Mutational analysis of an antibody Fv against an AlpA family protein

The target was an AlpA family phage regulatory protein from Sphingomonas, or possibly one domain of it. The site comprised a helical stretch and the loop and strand that follow it.

Target sequence: MSAANRIEGRAGGDAFEPISVRIPTAVAMTGFSRSRIYELIATGEIEIAKDRRSTLILVSSLREAVRRRIVARDLPIG

Starting heavy-chain (HC) and light-chain (LC) variable domains: VH: DVQLKQSGSSLVQPSQSLSVTCTVSGFSLTSVSVHWVRQSPGKGLEWLGVIWRGGSTLYNAAFISRLSITKDNSKSQVFFKMNSLQARDTAIYYCARQDVRYGHPIAMDYWGQGTSVTVSS VL: DIQVTQTPSSLSASLGGKVTITCKTSQDINNLLAWYQHKPGKGPRLLIHYTSRLQPGIPSRFSGSGSGRDYSFSISNLEPEDIATYYCLQMILEWTFGGGTKLEIK

Backbone model:
């Protein structure tokens, strides 16, 4: 099976994105500092799940946090 | 203007459940997080958990097996349930608001009046 | 599982004096620390958030400082209304209160 056959079957993307990531990966993916990630967790803007003692960050919330900083000042959050 | 009103005090039998409703006004539950905190006699304040504005929760690990926080945004209500109460769970239970609208972590700024819970022997 | 050690557990001080309360954490908490005042029969009152930022309406005689794992809270020009128990709160992941400091004024 070739890579070309897999590419034709996808809409809107070239690769699978993870559903969740650990904090170091969130830092690498976004460019936010580790401190900033913890701040955004503490406001609930970045959503987490716990797997035993591991903290997993929902990638969709991470993408939205980045989008909010690119687009506009003074946007209502709620 | 901003208020959190809690349902009334409870006398609870050992091993039974506690339910507290926190009804909010002056803000929307879609723009804040709501935390639960208790004060035990002879002990200090103890953080129990939070429901974030989006509806996800985080619990203190010591309570996770018997604690549930849910909400109904349209009714402006947050629901706290704790199962299997024992004498050590006698405390005043508070709901508290965290304003998250401005993207930096202010702590809990407005508090409910407290719900006194006594677990009888 | 961030441990919070608040010292001292109790204090006695004179009117007009100054007191300092310390919170140490087992890990760096990146300035995500608040200070609360708690009086009997009332709900807790937020004084300071993000280590050093005063809440609106809180007098400037309350102050906070620190970084990393070491945080301090001070009250200067002590007044009778300052009789209370004071708590720090760390806000990394699961939140944790310190053990509290009971302030008495003699």
């Amino acid at each position: 099976m070739s890579a070309a056959n897999r590419i034709e079957g996808r809409a809107g993307g070239d690769a699978f994105e993870p559903i969740s990531v650990r904090i170091p990966t969130a830092v690498a993916m976004t460019g936010f500092s580790r401190s900033r990630i913890y701040e955004l967790i503490a406001t609930g803007e970045i959503e987490i799940a716990k797997d035993r003692r591991s903290t997993l960050i929902l990638v969709s919330s991470l993408r939205e946090a980045v989008r909010r900083r690119i687009v506009a000042r003074d946007l209502p959050i709620g | 203007d901003v208020q959190l009103k809690q349902s009334g005090s409870s006398l609870v039998q050992p091993s039974q459940s506690l339910s507290v409703t926190c009804t909010v006004s002056g803000f929307s539950l879609t723009s804040v997080s709501v935390h639960w905190v208790r004060q035990s006699p002879g002990k200090g304040l103890e953080w129990l958990g939070v429901i974030w504005r989006g509806g996800s929760t985080l619990y203190n690990a010591a309570f996770i097996s018997r604690l549930s926080i849910t909400k109904d945004n349209s009714k402006s209500q947050v629901f706290f349930k704790m199962n299997s109460l024992q004498a050590r769970d006698t405390a005043i239970y508070y709901c508290a608001r965290q304003d998250v609208r401005y993207g930096h972590p202010i702590a809990m700024d407005y508090w409910g009046q407290g719900t006194s819970v006594t677990v009888s022997s | 599982d961030i441990q919070v050690t608040q010292t001292p557990s109790s204090l006695s001080a004179s009117l007009g004096g100054k007191v300092t309360i310390t919170c140490k954490t087992s890990q760096d908490i990146n300035n995500l620390l608040a200070w609360y005042q708690h009086k009997p029969g009332k709900g807790p009152r937020l004084l300071i958030h993000y280590t050093s930022r005063l809440q609106p309406g809180i007098p400037s005689r309350f102050s906070g400082s620190g970084s990393g794992r070491d945080y301090s809270f001070s009250i200067s020009n002590l007044e009778p209304e300052d009789i209370a128990t004071y708590y720090c709160l760390q806000m990394i992941l699961e939140w944790t209160f310190g053990g509290g400091t009971k302030l008495e004024i003699k």

Residues were numbered sequentially along each chain, and those without an HC or LC prefix belong to the target. At the outset, the LC faced the helix at Ser35, Tyr38, Glu39 and Ile41, while the HC covered the helix end at Ala42 and Thr43, the loop at Gly44, and the strand at Ile48 and Lys50. All structures and outcomes were predicted computationally, and none was measured in an experiment. Each variant was made from the current lead, initially the starting design.

1. The HC Val100Tyr, HC Arg101Lys variant was predicted to be a weaker binder than the current lead. Tyrosine lay against Thr43 as valine had, gaining no partner for its extra bulk, while lysine lost the arginine's marginal contact with Ile77. The effects of the two mutations could not be separated.

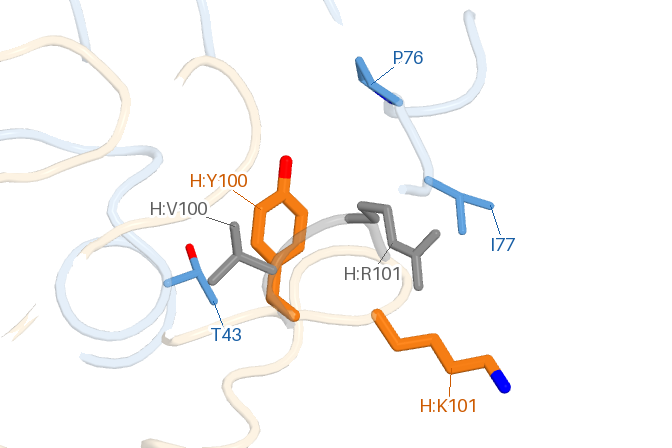
HC Val100Tyr and HC Arg101Lys beside Thr43, Pro76 and Ile77, with old side chains in gray, new ones in orange and target residues in blue. These views use one predicted model apiece and draw its polar contacts as dashes; the text follows the consensus of the predictions, so the two can differ.

2. When the LC Leu32Phe, LC Ile92Val variant was set against the current lead, its predicted binding was inferior. Both positions retained their contact with Tyr38, and LC Phe32 also kept Glu39. However, the Fv moved, and the hydrogen bond to Glu39 from LC Tyr50 gave way to one from the HC His104 backbone. The bulkier ring may have fitted poorly against the helix.

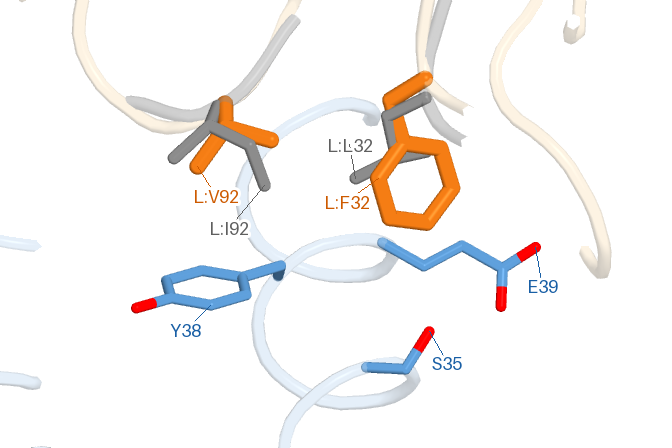
LC Leu32Phe and LC Ile92Val with Ser35, Tyr38 and Glu39.

3. In the HC Trp52Thr variant, the modelled interaction with the target was greatly weakened. The tryptophan in CDR-H2 had covered Ala42, Thr43 and Gly44, whereas threonine offered only a hydrogen bond to Glu47. Because glycine has no side chain, it leaves backbone exposed to a flat ring, and a small polar residue apparently could not replace that cover.

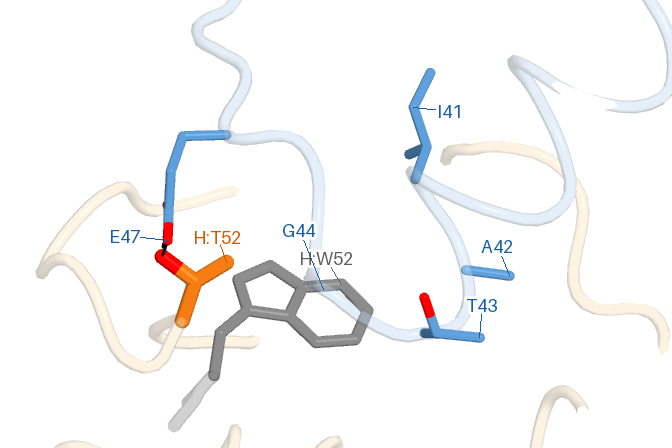
HC Trp52Thr with target residues Ile41 to Gly44 and Glu47.

4. The HC Trp52Gln, LC Leu32Phe variant was predicted to bind far more weakly than the current lead. It could not be placed reliably on the target, so its contacts were unknown. Removal of the ring over the helix end was a plausible cause, although the LC mutation may have contributed.

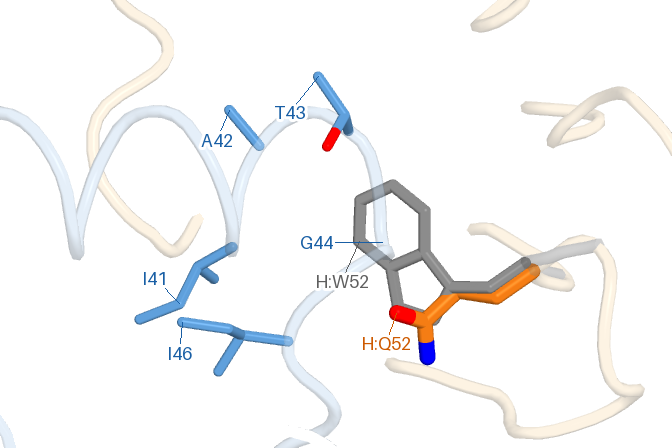
HC Trp52Gln, overlaid on the earlier design's pose, with Ile41 to Gly44 and Ile46.

5. Against the current lead, the HC Gly103His, LC Leu32Val variant was markedly inferior in computed binding. Again no dependable binding geometry emerged. Histidine might have crowded CDR-H3 where glycine had skirted Arg36, Thr43 and Ile77, or valine might have been too short to span Tyr38 and Glu39.

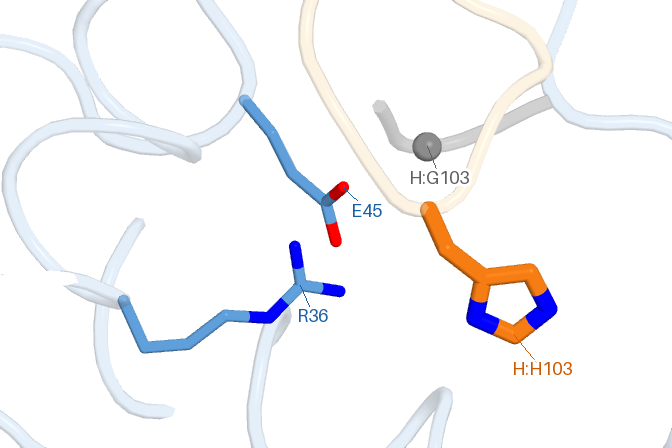
HC Gly103His, overlaid on the earlier design's pose, with Arg36 and Glu45.

6. In the LC Asn30Leu variant, the predicted interaction was strengthened. Leucine gave up the asparagine's hydrogen bond to Ser35 but stayed against that residue and also reached Tyr38, while HC Pro105 gained contact with Ala42. Nonpolar contact with the tyrosine ring was probably worth more than a hydrogen bond for which water could compete. This variant became the current lead.

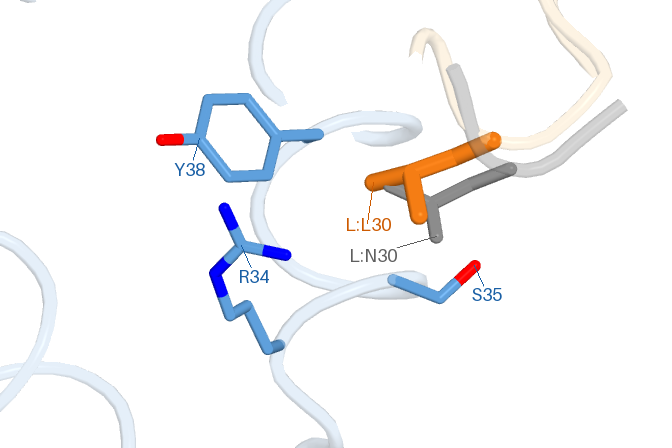
LC Asn30Leu with Arg34, Ser35 and Tyr38.

7. The HC Ser56Gly, HC Pro105Val variant was predicted to bind about as well as the current lead. Glycine removed a glancing contact with Glu47, and valine kept the proline's contacts with Glu39 and Thr43 but not Ala42. LC Tyr50 settled against Glu39, perhaps offsetting a lost hydrogen bond between the HC Gly103 backbone and Arg36. Neither mutation was retained.

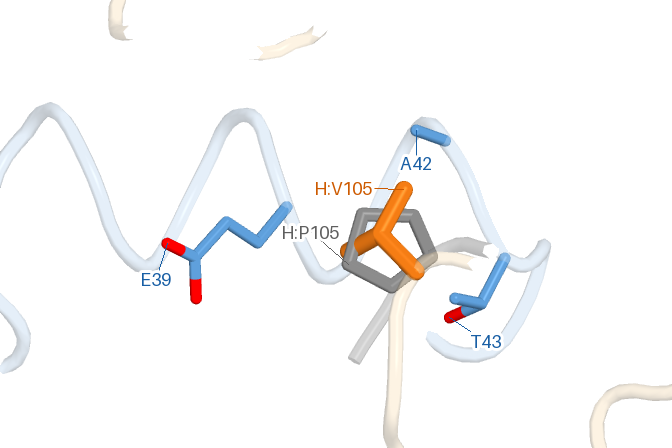
HC Pro105Val with Glu39, Ala42 and Thr43.

8. Compared with the current lead, the HC Trp52Val, HC Leu58Glu variant showed far poorer modelled binding. Valine touched Gly44 and Glu47 but left Ala42 and Thr43. Glutamate scarcely reached Ile48, against which leucine had rested, and LC Leu93 lost Ile41. Both the missing ring and a charge placed beside a hydrophobic strand residue were likely liabilities.

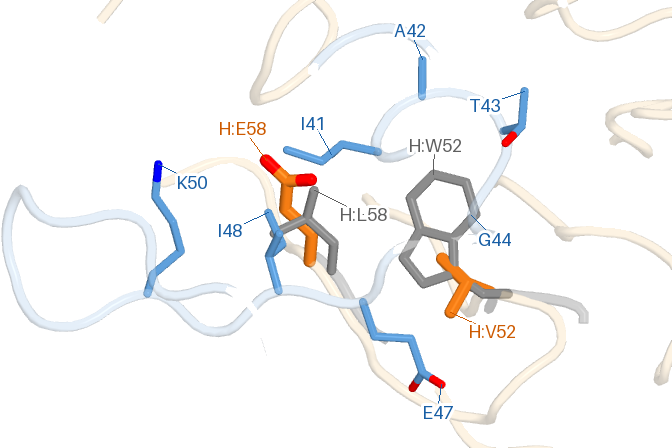
HC Trp52Val and HC Leu58Glu with Ile41 to Gly44, Glu47, Ile48 and Lys50.

9. In the LC Leu93Pro, LC Trp95Arg variant, the computed interaction was severely weakened. Proline touched only Ile48, whereas leucine had lain among Tyr38, Ile41 and Thr55. Arginine hydrogen-bonded to the backbone of Ala42, a residue the tryptophan had only brushed. The Fv repositioned, gaining CDR-H2 contacts with Glu47 but losing CDR-H3 contacts along the helix. The new bonds apparently did not repay these losses.

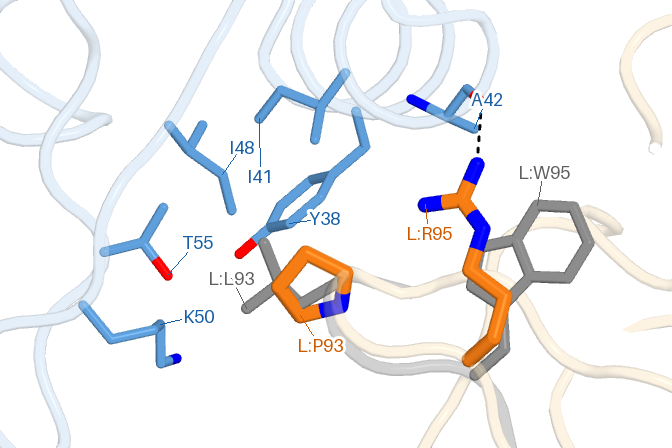
LC Leu93Pro and LC Trp95Arg with Tyr38, Ile41, Ala42, Ile48, Lys50 and Thr55.

10. The HC Gln98Glu variant was predicted to be a weaker binder than the current lead. Glutamine had hydrogen-bonded to the backbone of Ala42, whereas glutamate merely grazed Ala42 and Thr43. Carbonyls at the C-terminal end of a helix favor a donor, which an amide supplies and a carboxylate does not. This probably explained the loss despite the residues' similar shapes.

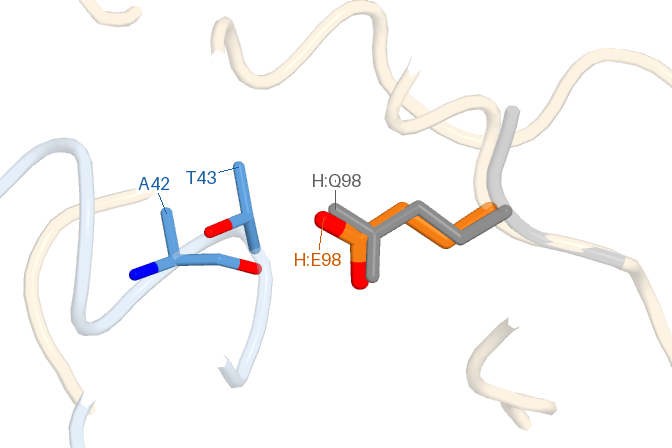
HC Gln98Glu with Ala42 and Thr43.

11. Set against the current lead, the LC Glu94Arg variant was inferior in predicted binding. Glutamate had made little contact with Lys50, while arginine lay directly against it. The added contact brought two positive charges together, which may have outweighed any benefit of closer packing.

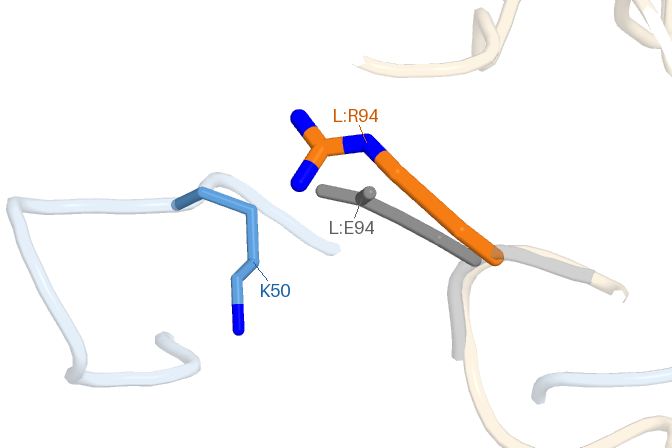
LC Glu94Arg with Lys50.

12. In the HC Trp52Tyr, LC Ile92Val variant, the modelled interaction was strengthened. Tyrosine stayed over Gly44 but exchanged Ala42 and Thr43 for Glu47 and Ile48, and valine remained against Tyr38. As the Fv shifted, the HC Gly54 backbone hydrogen-bonded to Glu47 and HC Gln98 to the Thr43 backbone, while CDR-H3 released contacts with Arg36, Glu39 and Ala42. The smaller ring may have let CDR-H2 settle nearer the strand, but neither mutation was tested alone. Both were carried forward.

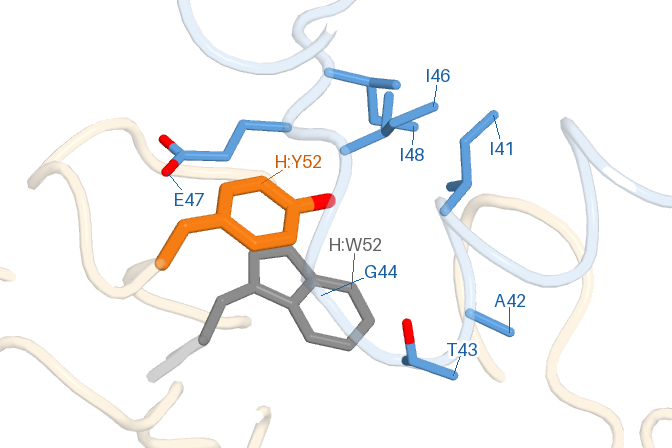
HC Trp52Tyr with Ile41 to Gly44 and Ile46 to Ile48.

13. The HC Gly54Leu, HC Ser56Thr variant was predicted to be a stronger binder than the current lead. Leucine kept the backbone hydrogen bond to Glu47 and added side-chain contact with Glu47, target Leu58 and Ser61. Threonine preserved the serine's hydrogen bond to Glu47, added another through its backbone, and lay along Glu47, Ile48 and Ala49. HC Arg53 also gained a backbone bond to Glu47 and a salt bridge with Glu64. Together the mutations appeared to enlarge the buried surface around a well-anchored glutamate, and this variant became the current lead.

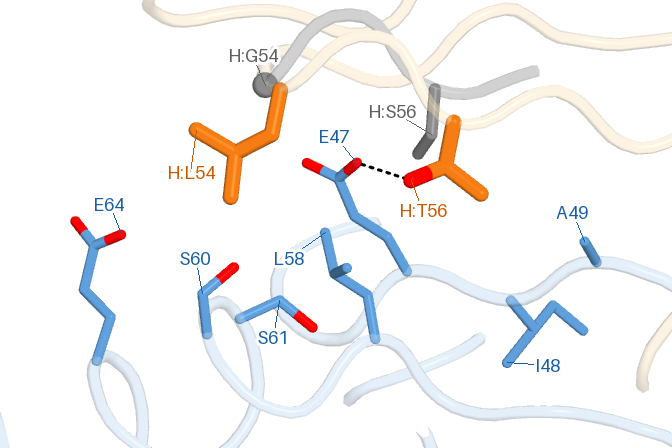
HC Gly54Leu and HC Ser56Thr with Glu47 to Ala49, target Leu58, Ser60, Ser61 and Glu64.

14. When the HC Leu54Met, LC Arg53Gln variant was compared with the current lead, predicted binding was essentially indistinguishable. Methionine kept the leucine's contacts and extended to Ser60 and Glu64, while neither residue at LC position 53 engaged the target consistently. The extra reach brought no evident benefit, and the lead was unchanged.

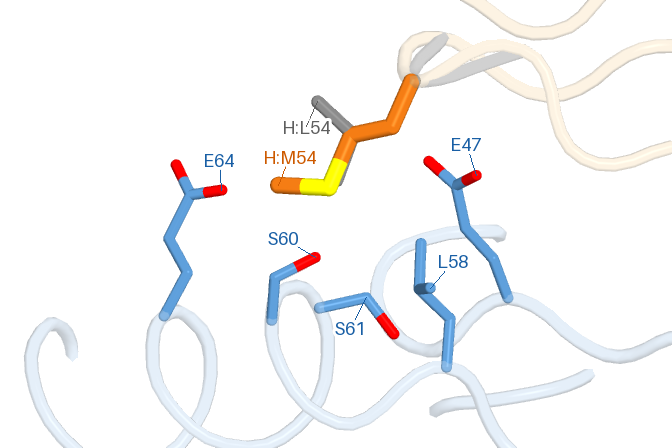
HC Leu54Met with Glu47, target Leu58, Ser60, Ser61 and Glu64.

15. In the HC Tyr52Leu, LC Leu32Ile variant, the predicted interaction was greatly weakened. Its position on the target was too uncertain for contacts to be assigned. Leucine may have been a poor substitute for the ring over Gly44, Glu47 and Ile48, and isoleucine may have altered the fit against Tyr38, Glu39 and Ala42.

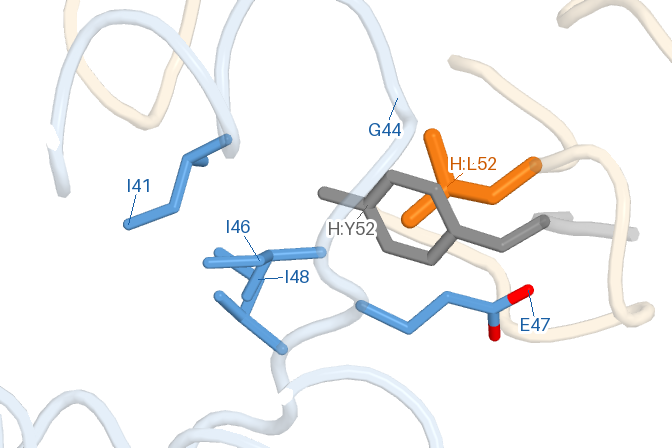
HC Tyr52Leu with Ile41, Gly44 and Ile46 to Ile48.

16. The HC Leu58Ile, LC Leu32Phe variant was predicted to be a much weaker binder than the current lead. Isoleucine still met Ile48, Ala49 and Lys50, and phenylalanine still met Tyr38, Glu39 and Ala42. HC Thr56, however, lost its packing along Glu47 to Ala49, suggesting that CDR-H2 sat less snugly. The contacts did not fully explain so large a decline.

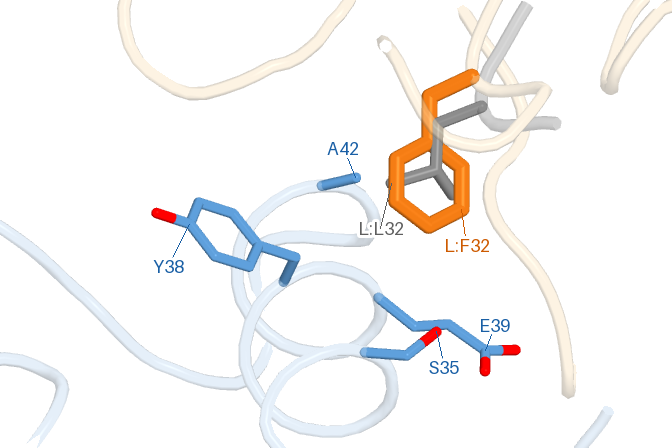
LC Leu32Phe with Ser35, Tyr38, Glu39 and Ala42.

17. Set against the current lead, the HC Tyr52Asn variant was far inferior in computed binding. No reliable complex was obtained. As the sole mutation, it showed the dependence of the modelled interface on this position, where a short amide presumably could not cover Gly44, Glu47 and Ile48.

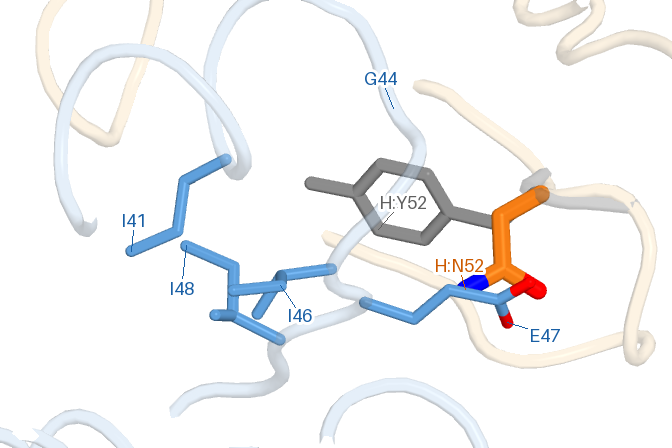
HC Tyr52Asn, overlaid on the earlier design's pose, with Ile41, Gly44 and Ile46 to Ile48.

The best design overall was variant 13, which carried HC Trp52Tyr, Gly54Leu and Ser56Thr together with LC Asn30Leu and Ile92Val. Its interface was modelled with confidence, and it was predicted to bind far better than the starting design.

Final sequence: VH: DVQLKQSGSSLVQPSQSLSVTCTVSGFSLTSVSVHWVRQSPGKGLEWLGVIYRLGTTLYNAAFISRLSITKDNSKSQVFFKMNSLQARDTAIYYCARQDVRYGHPIAMDYWGQGTSVTVSS VL: DIQVTQTPSSLSASLGGKVTITCKTSQDILNLLAWYQHKPGKGPRLLIHYTSRLQPGIPSRFSGSGSGRDYSFSISNLEPEDIATYYCLQMVLEWTFGGGTKLEIK

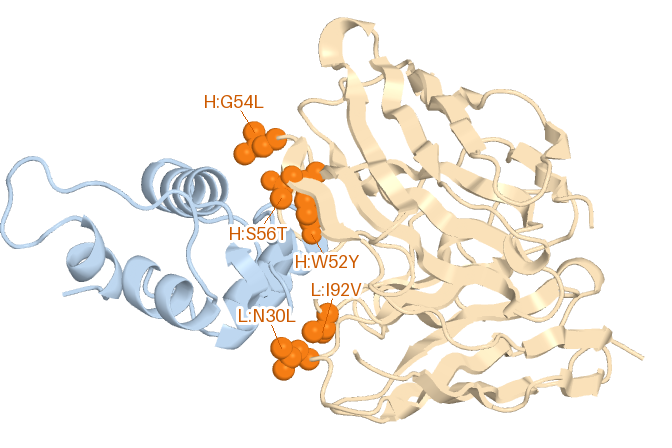
The whole final complex, with the target in pale blue, the binder in pale orange and side chains that differ from the start as orange spheres.

Overall, the predictions favored an aromatic ring at HC 52, over Gly44, since every variant lacking one fared far worse. Nearby, they favored hydrogen bonds from CDR-H2 to Glu47, with leucine or methionine at HC 54, threonine at HC 56, and HC Arg53 paired with Glu64. The helix end at Ala42 and Thr43 was better served by the neutral donor HC Gln98 than by an acid. Around Tyr38, the preferred surface was aliphatic, formed by leucines at LC 30, 32 and 93 and valine at LC 92. Variants replacing LC Leu32, LC Leu93 or HC Leu58 all lost predicted binding, although each carried a second mutation. The models thus argued for keeping these leucines and for avoiding a nonaromatic residue at HC 52, a negative charge at the helix end, and a positive charge beside Lys50.